# Mutating a minibinder against a Metanogen output domain-containing protein

The starting design is a 92-residue minibinder with helical segments and four strands, and modelling finds no reliable placement for it on its target, a bacterial Metanogen output domain-containing protein. All structures here are predicted, and every binding verdict is computed from them rather than measured.

Target sequence, possibly a single domain of the protein: MSQPTVPLDYANSLMYELEKAFWDERGKGARFRMTKVGNQYFEEKVRPLLASAEVLDILEKIKGVLKSEKIVAEVSYSQEERLLKVSVQGCLHRPVEERMLAKGVEPFTCVPANLIVLAIEEKLDIPVELAEIKVDESGCHLLLVLFEKRPSLD

Starting design: MTLEELVEDLEEEIEEEDDDIDEVVEDAVEKFLEDNDDDDDDVEIEDGFNGVSEDGEDRYNFKVRAKGNNKYIFIKFYRKGKKVEGSAAVSP

The predicted pose of the binder on its target:
Amino acid sequence: MSQPTVPLDYANSLMYELEKAFWDERGKGARFRMTKVGNQYFEEKVRPLLASAEVLDILEKIKGVLKSEKIVAEVSYSQEERLLKVSVQGCLHRPVEERMLAKGVEPFTCVPANLIVLAIEEKLDIPVELAEIKVDESGCHLLLVLFEKRPSLD
Amino acid sequence: MTLEELVEDLEEEIEEEDDDIDEVVEDAVEKFLEDNDDDDDDVEIEDGFNGVSEDGEDRYNFKVRAKGNNKYIFIKFYRKGKKVEGSAAVSP
Repeated sequence: MSQPTVPLDYANSLMYELEKAFWDERGKGARFRMTKVGNQYFEEKVRPLLASAEVLDILEKIKGVLKSEKIVAEVSYSQEERLLKVSVQGCLHRPVEERMLAKGVEPFTCVPANLIVLAIEEKLDIPVELAEIKVDESGCHLLLVLFEKRPSLD
Repeated sequence: MTLEELVEDLEEEIEEEDDDIDEVVEDAVEKFLEDNDDDDDDVEIEDGFNGVSEDGEDRYNFKVRAKGNNKYIFIKFYRKGKKVEGSAAVSP
């Protein structure tokens, strides 16, 4: 092995501690501070593959990146008007979410979700809100809200 | 009352009010729910945030819960000076 690697448990422990520190400082406002987590990865791995402004095409590309990079095992999604529902199985960061829940903190950020938000906002020029993160035995379930457009304040 | 009408009413009220934005939002959502025959006696902002963008633009994000129906109304506003523009969505 010619390059160093890092144990996943170590990386997740650091991520947990950083997220907990944001929560301890901001409380419920922490979610709005974490919306850009993943921007560098988006620029390098996701943006070059985006050609379509169709939401489901964007999600299919992001699903491909996440699976090929082995960040997640599977992504499924559906859209009902302005509601985009995404389910993620086998996420590398699942232990972070579990530790947060064990401390009584509802999950408030998700890198796969942040990549989706960044992509849709860039390609469609609309606001997107990561409204819910629900974790259960079947996976991590995300609700994203697609707003119509950012109005001009003239 | 439609969701679009709720947003328009909030835009007007928020343009006139520089304090108590949370209360304005709660009252308007309560009225919206009453007008749509949702039997809910309790409304709560679960998440709220404002921030300033590069152009001095304030952002407001609200996740408002109607406890009786377990329904969420998501509201986002942008304010620059005295002008406010917004958007909303309802979860099932």

Each mutant is made from, and compared with, the best design so far, called the reference. Mutations are always in the binder.

## Y72L+F74K

The predicted verdict on Y72L+F74K is an impaired binder. Two aromatic residues on strand 3 give way to a smaller leucine and a charged lysine. Neither design settles convincingly on the target, so contacts cannot explain the decline or assign it to either mutation. The starting design remains the reference.

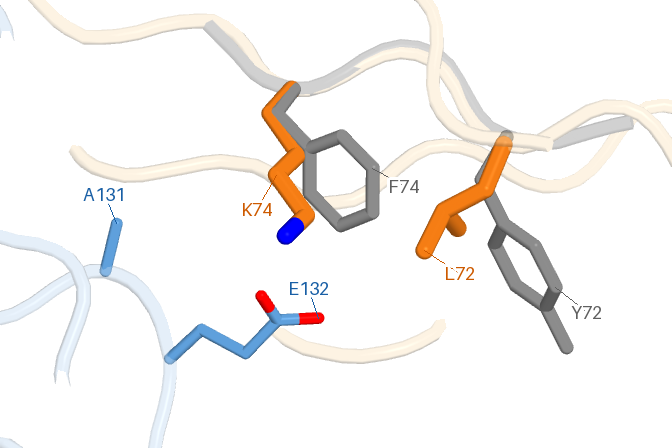
Y72L+F74K near target Ala131 and Glu132, with the old binder laid onto the new pose, old side chains in gray, new ones in orange and target residues in blue. Each close-up shows one of several predicted models, with close polar atoms joined by dashes; the text goes by what most predictions agree on, which may be fewer bonds.

## F74S

The binder with F74S is a weaker predicted hit than the reference and is set aside. Its placement is again uncertain. Serine replaces a large nonpolar ring with a small hydroxyl-bearing group, so lost hydrophobic surface is a plausible cause.

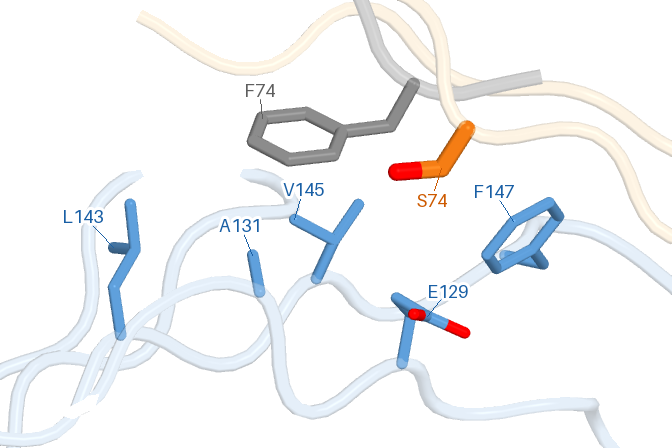
F74S with target Glu129, Ala131, Leu143, Val145 and Phe147.

## V90I

V90I neither helps nor hurts computed binding. Isoleucine adds one carbon to this strand 4 side chain but finds no consistent partner on the target, which may be why the extra bulk brings nothing. Val90 stays.

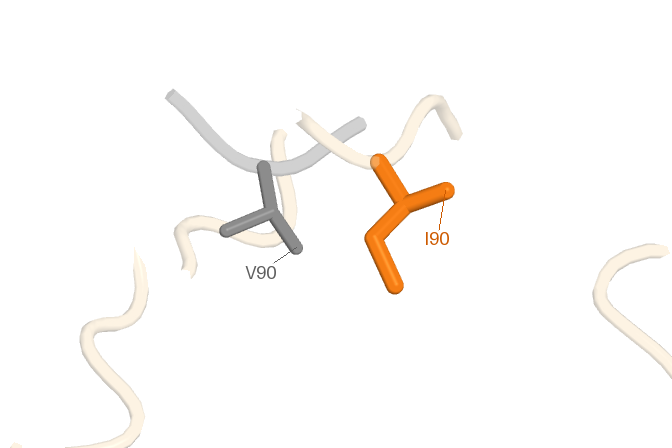
V90I, with no target residue near enough to be drawn.

## F49V

The F49V mutant is expected to bind far more strongly than the reference. With phenylalanine at this strand 1 position the binder has no dependable pose, whereas Val49 nestles against Lys28, Arg31 and Phe32 in a helical part of the target. A compact, branched side chain may fit the aromatic ring and the hydrocarbon stems of the basic residues better than a bulky one. Valine also favors strand geometry. This mutant becomes the reference.

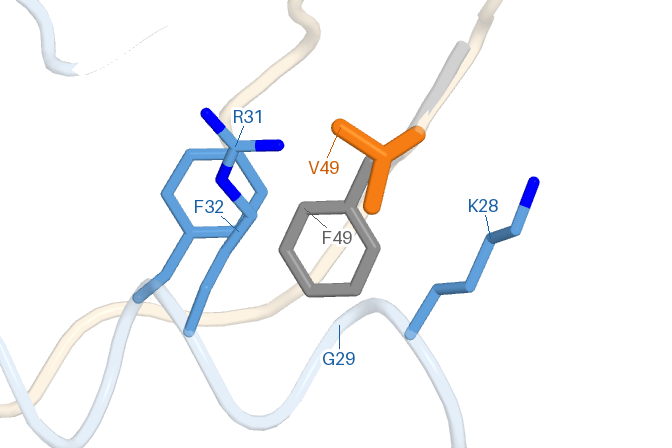
F49V with target Lys28, Gly29, Arg31 and Phe32, the old binder laid onto the new pose.

## E4K

E4K is predicted to make the binder looser than the reference. On helix 1, Glu4 lies against target Arg150 and forms a salt bridge with it, while Lys4 only grazes target Pro151. Elsewhere, binder Lys76 gains a salt bridge to target Glu129, but binder Asp55 loses one to target Lys36, and binder Gly86 loses its backbone hydrogen bond to target Arg150. A positive charge probably suits the arginine's surroundings poorly, and the mutation is dropped.

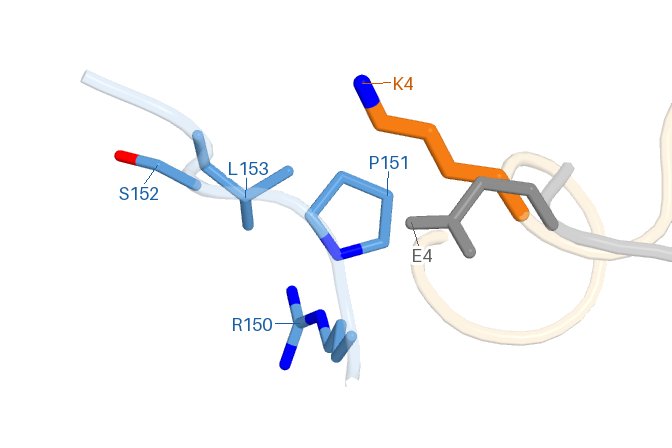
E4K with target Arg150, Pro151, Ser152 and Leu153.

## E8A+R59N

For E8A+R59N, the computed verdict is impaired binding. Glu8 on helix 1 brushes target Arg150, a contact alanine does not keep. On strand 2, Asn59 meets target Phe32 as Arg59 does. Binder Glu4 and Glu11 lose their salt bridges to target Arg150, and binder Lys76 parts from target Glu129. These indirect losses may explain the decline, though neither mutation can be singled out. Neither is kept.

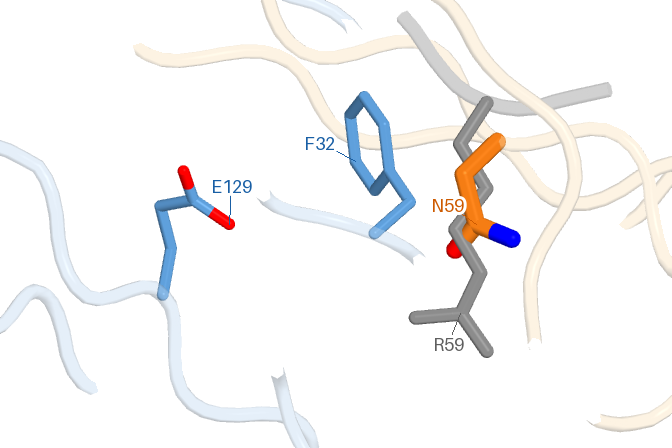
R59N with target Phe32 and Glu129.

## E4W+K63R

The binder with E4W+K63R is a stronger predicted hit than the reference. Trp4 gives up the glutamate's salt bridge to target Arg150 and spreads across the target loop of Lys149, Arg150 and Pro151. On strand 2, Arg63 preserves the lysine's salt bridge to target Glu132.

Binder Leu3 now reaches target Glu148, and binder Lys76 pairs with the charge of target Glu129. Meanwhile, binder Val7 leaves target Arg150, and binder Phe74 leaves target Ala131 and Leu143. A broad indole ring is well suited to lying against arginine and proline, but the gain could come from either mutation. Both enter the reference.

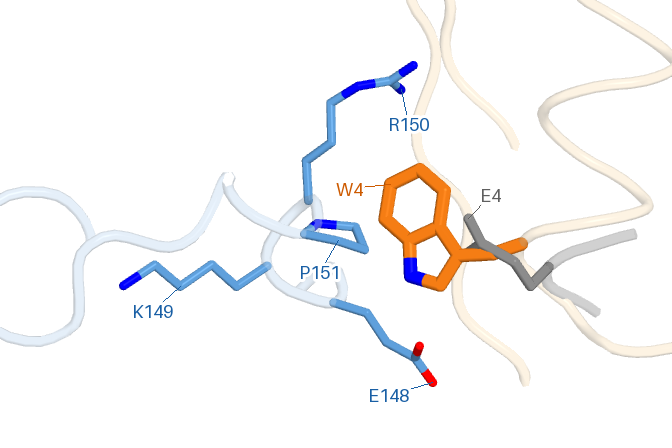
E4W with target Glu148, Lys149, Arg150 and Pro151.

## N50L+G51Y

N50L+G51Y badly hurts modelled binding. In the reference, Asn50 and Gly51 on strand 1 just skim target Gly29 and Phe32. Leu50 has no lasting contact, while Tyr51 presses against both target residues. Contacts from binder Leu3 to target Glu148 and from binder Lys76 to target Pro127 disappear. Added bulk may shift the binder enough to disturb distant parts of the interface, and the pair is rejected.

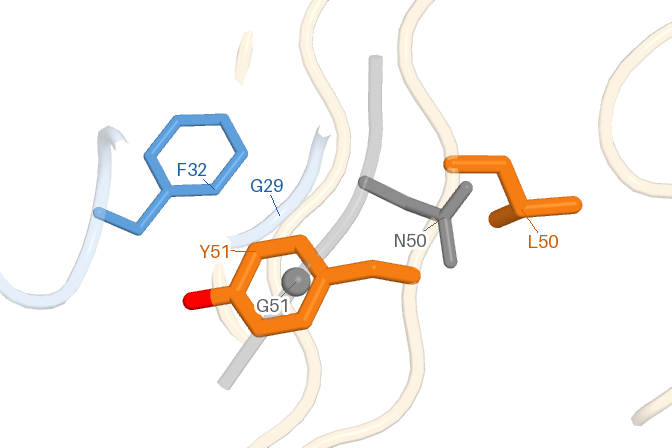
N50L+G51Y with target Gly29 and Phe32.

## W4Y+R59G

The W4Y+R59G mutant is expected to bind far more weakly than the reference. Beforehand, Trp4 covers target Lys149, Arg150 and Pro151, and Arg59 rests on target Phe32. Afterward, the binder cannot be placed reliably. Tyrosine offers a smaller ring, and glycine removes a side chain while making a strand more flexible, so either could contribute. The reference stands.

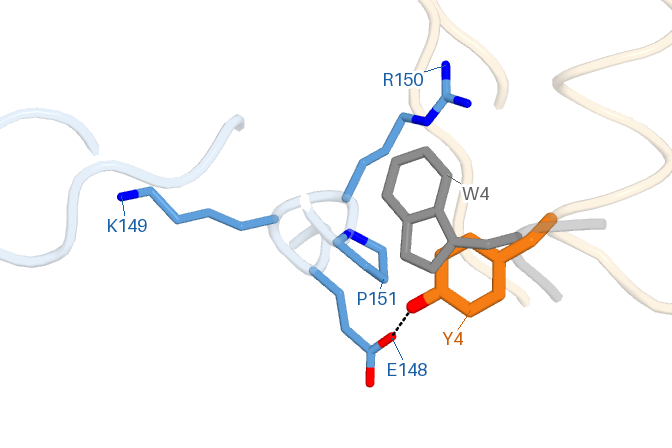
W4Y with target Glu148, Lys149, Arg150 and Pro151.

## F74L

F74L is predicted to make the binder much looser. Phe74 sits on a hydrophobic patch formed by target Leu83, Val145 and Phe147, and leucine reaches only the latter two. Binder Arg63 loses its salt bridge to target Glu132, while binder Leu3 and Ala89 separate from target Glu148 and Arg82, respectively. New contacts, including a salt bridge from binder Glu8 to target Arg150, do not compensate. The patch appears to need the ring's size and flat shape as well as its hydrophobicity. Phe74 stays.

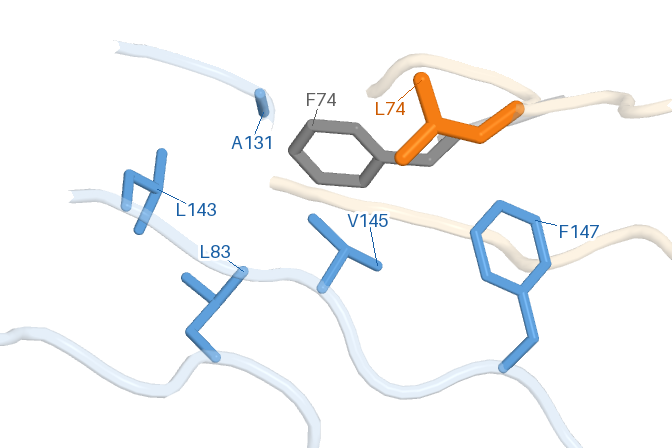
F74L with target Leu83, Ala131, Leu143, Val145 and Phe147.

## K80R

The predicted verdict on K80R is an equivalent binder. This strand 3 substitution keeps the positive charge, and neither side chain engages the target consistently. The reference retains Lys80.

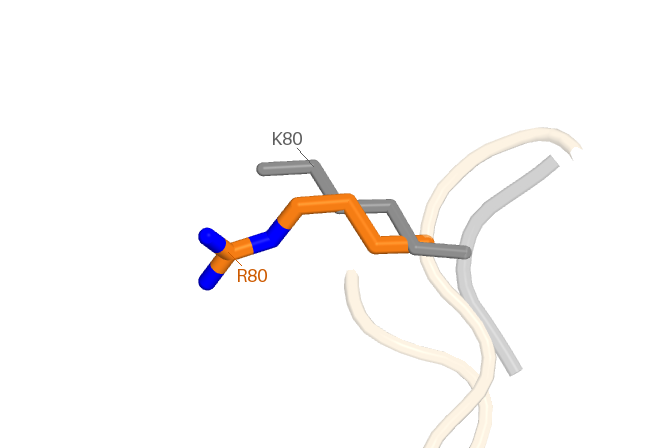
K80R, with no target residue close enough to appear.

## S91T

The binder with S91T is a stronger computed hit than the reference. Both serine and threonine at this strand 4 position touch target Leu83, and binder Phe74 now loses its own contact with that leucine. The contacts alone do not explain the gain. Threonine's extra methyl group may fit the leucine more closely, or its preference for strands may steady the binder. S91T is carried forward.

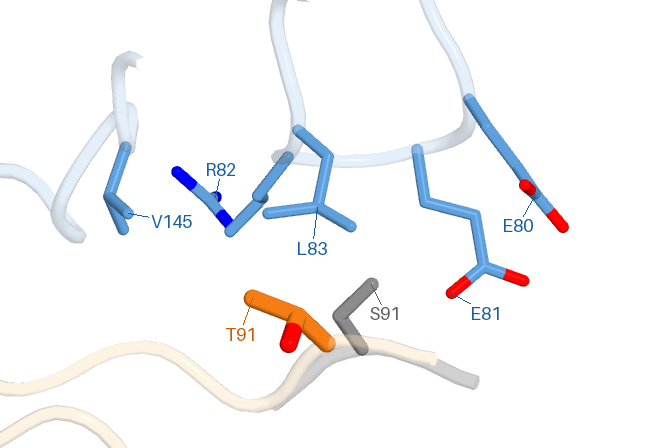
S91T with target Glu80, Glu81, Arg82, Leu83 and Val145.

## E46D

E46D neither helps nor hurts predicted binding. The acidic side chain on strand 1 becomes one carbon shorter, and it has no stable target partner at either length. The mutation is not adopted.

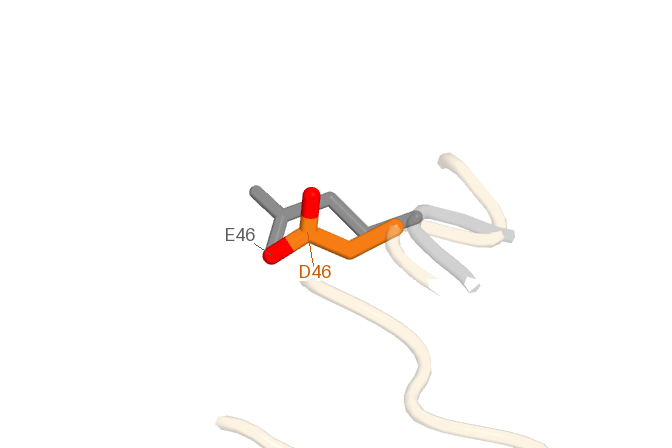
E46D, with no target residue within drawing range.

## F74V

The F74V mutant is expected to show far weaker binding than the reference. Phe74 lies against target Val145 and Phe147, whereas with Val74 the binder loses its well-defined pose. Valine is hydrophobic and suits strands, but it is probably too short to cover the patch, in keeping with the results for leucine and serine. The reference is unchanged.

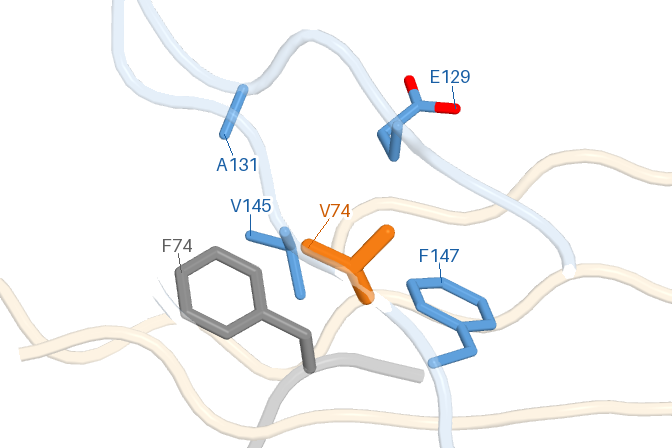
F74V with target Glu129, Ala131, Val145 and Phe147.

## G48D

G48D leaves the modelled binder neither tighter nor looser. Gly48 on strand 1 has no persistent target contact. Asp48 forms a backbone hydrogen bond to target Lys28, and binder Val49 regains contact with target Arg31. Additional contacts thus need not make a better design, and Gly48 is retained.

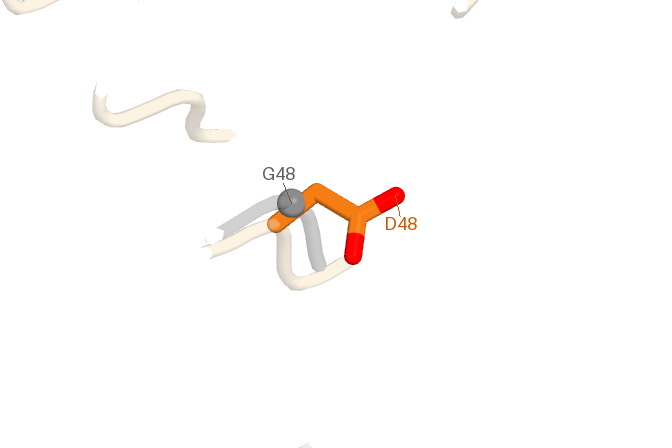
G48D, with no target residue near enough to be shown.

## L3N+N61H

For L3N+N61H, the predicted verdict is a severely impaired binder. In the reference, Leu3 on helix 1 leans on target Glu148. Asn61 on strand 2 touches target Phe32 and Glu129 and hydrogen-bonds to the glutamate. The mutant has no trustworthy placement. Asparagine at position 3 offers less nonpolar surface, and histidine at 61 may not reproduce the amide's bonding geometry, but their effects cannot be separated. Both are discarded.

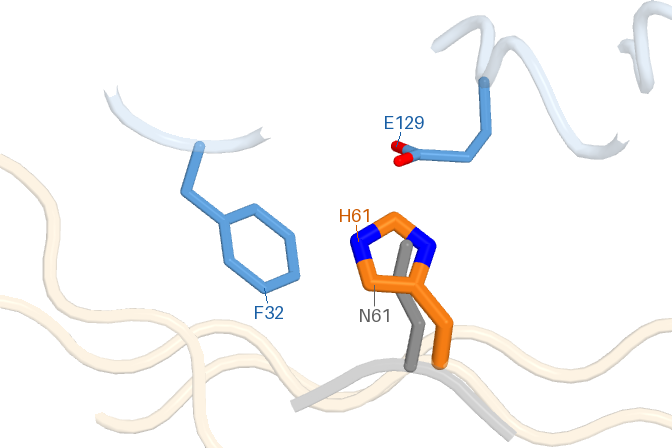
N61H with target Phe32 and Glu129, the mutant laid onto the earlier design's pose.

## D47S

The binder with D47S is a far weaker predicted hit than the reference. Asp47 on strand 1 forms a salt bridge with target Lys28, while the uncharged serine makes no regular contact. A new salt bridge from binder Glu8 to target Arg150 does not offset the loss. This single mutation suggests that the charge pair beside binder Val49 is an important anchor. Asp47 stays.

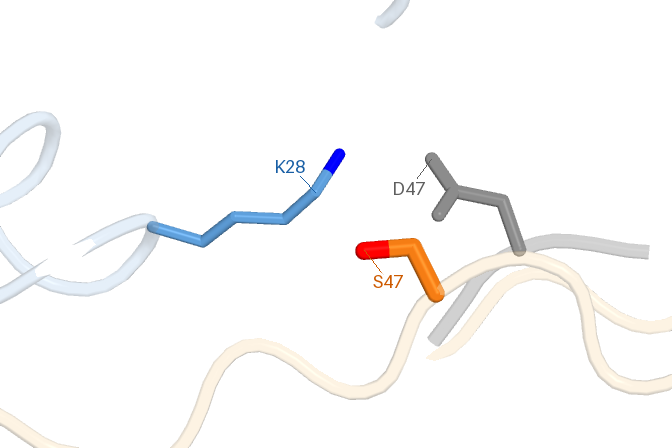
D47S with target Lys28.

## W4E+E54D

W4E+E54D greatly hurts computed binding. Trp4 lies against target Arg150 and Pro151, which Glu4 scarcely reaches. In a binder loop, Glu54 contacts target Arg33 and Lys36 and hydrogen-bonds to target Thr35. The shorter Asp54 keeps only the arginine contact.

Target Glu148 also loses its contact with binder Leu3 and the hydrogen bonds from its backbone to binder Ser87 and Ala88. Gains elsewhere, such as a salt bridge between binder Asp47 and target Arg31, fall short. Lost ring surface and shorter reach may both matter, and neither mutation is kept.

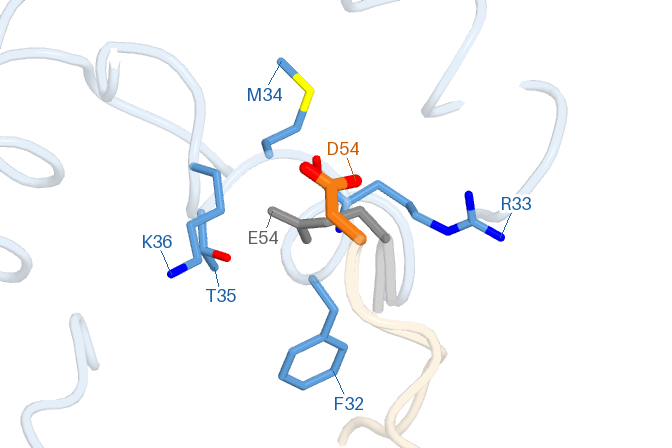
E54D with target Phe32, Arg33, Met34, Thr35 and Lys36.

## The design carrying E4W+F49V+K63R+S91T

The best design overall combines E4W, F49V, K63R and S91T. It is predicted to bind far better than the starting design, and its interface is modelled with confidence.

Final sequence: MTLWELVEDLEEEIEEEDDDIDEVVEDAVEKFLEDNDDDDDDVEIEDGVNGVSEDGEDRYNFRVRAKGNNKYIFIKFYRKGKKVEGSAAVTP

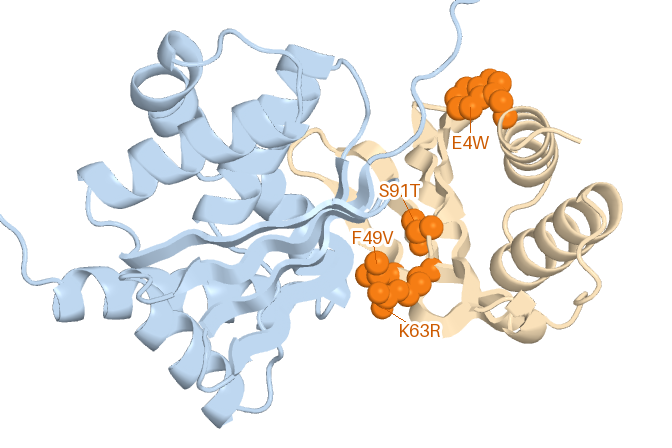
The whole final complex, with the target in pale blue, the binder in pale orange and the side chains that differ from the start as orange spheres.

## What this target wants from a binder

At the target's helical surface, the predictions favor a compact hydrophobic residue beside an acid: binder Val49 against target Lys28 and Phe32, and binder Asp47 paired with that lysine. Single mutations support both choices. Binder Glu54 reaches target Arg33, Thr35 and Lys36, while binder Arg59 and Asn61 adjoin target Phe32, though the support for these three comes from paired mutations.

On the target's strands and adjacent loops, the predictions favor phenylalanine at binder position 74, against target Val145 and Phe147, and threonine at 91, against target Leu83. Binder Ala89 and Pro92 extend this contact surface. The target's acids take positive or hydrogen-bonding partners, with binder Lys76 and Asn61 at target Glu129 and binder Arg63 at target Glu132.

Along the target loop from Glu148 to Pro151, the favored design supplies nonpolar surface through Leu3 and Trp4, the latter introduced together with Arg63. Binder Glu11 and Glu85 form salt bridges with target Arg150. Binder Gly86, Ser87 and Ala88 fasten strand 4 to the same loop through hydrogen bonds involving backbone atoms.

The predictions argue against a smaller or polar residue at binder position 74, phenylalanine at 49, loss of the acid at 47 and lysine at 4. Added bulk at binder positions 50 and 51 together is also disfavored. Conservative changes away from the contact surface, at binder positions 46, 80 and 90, make little predicted difference.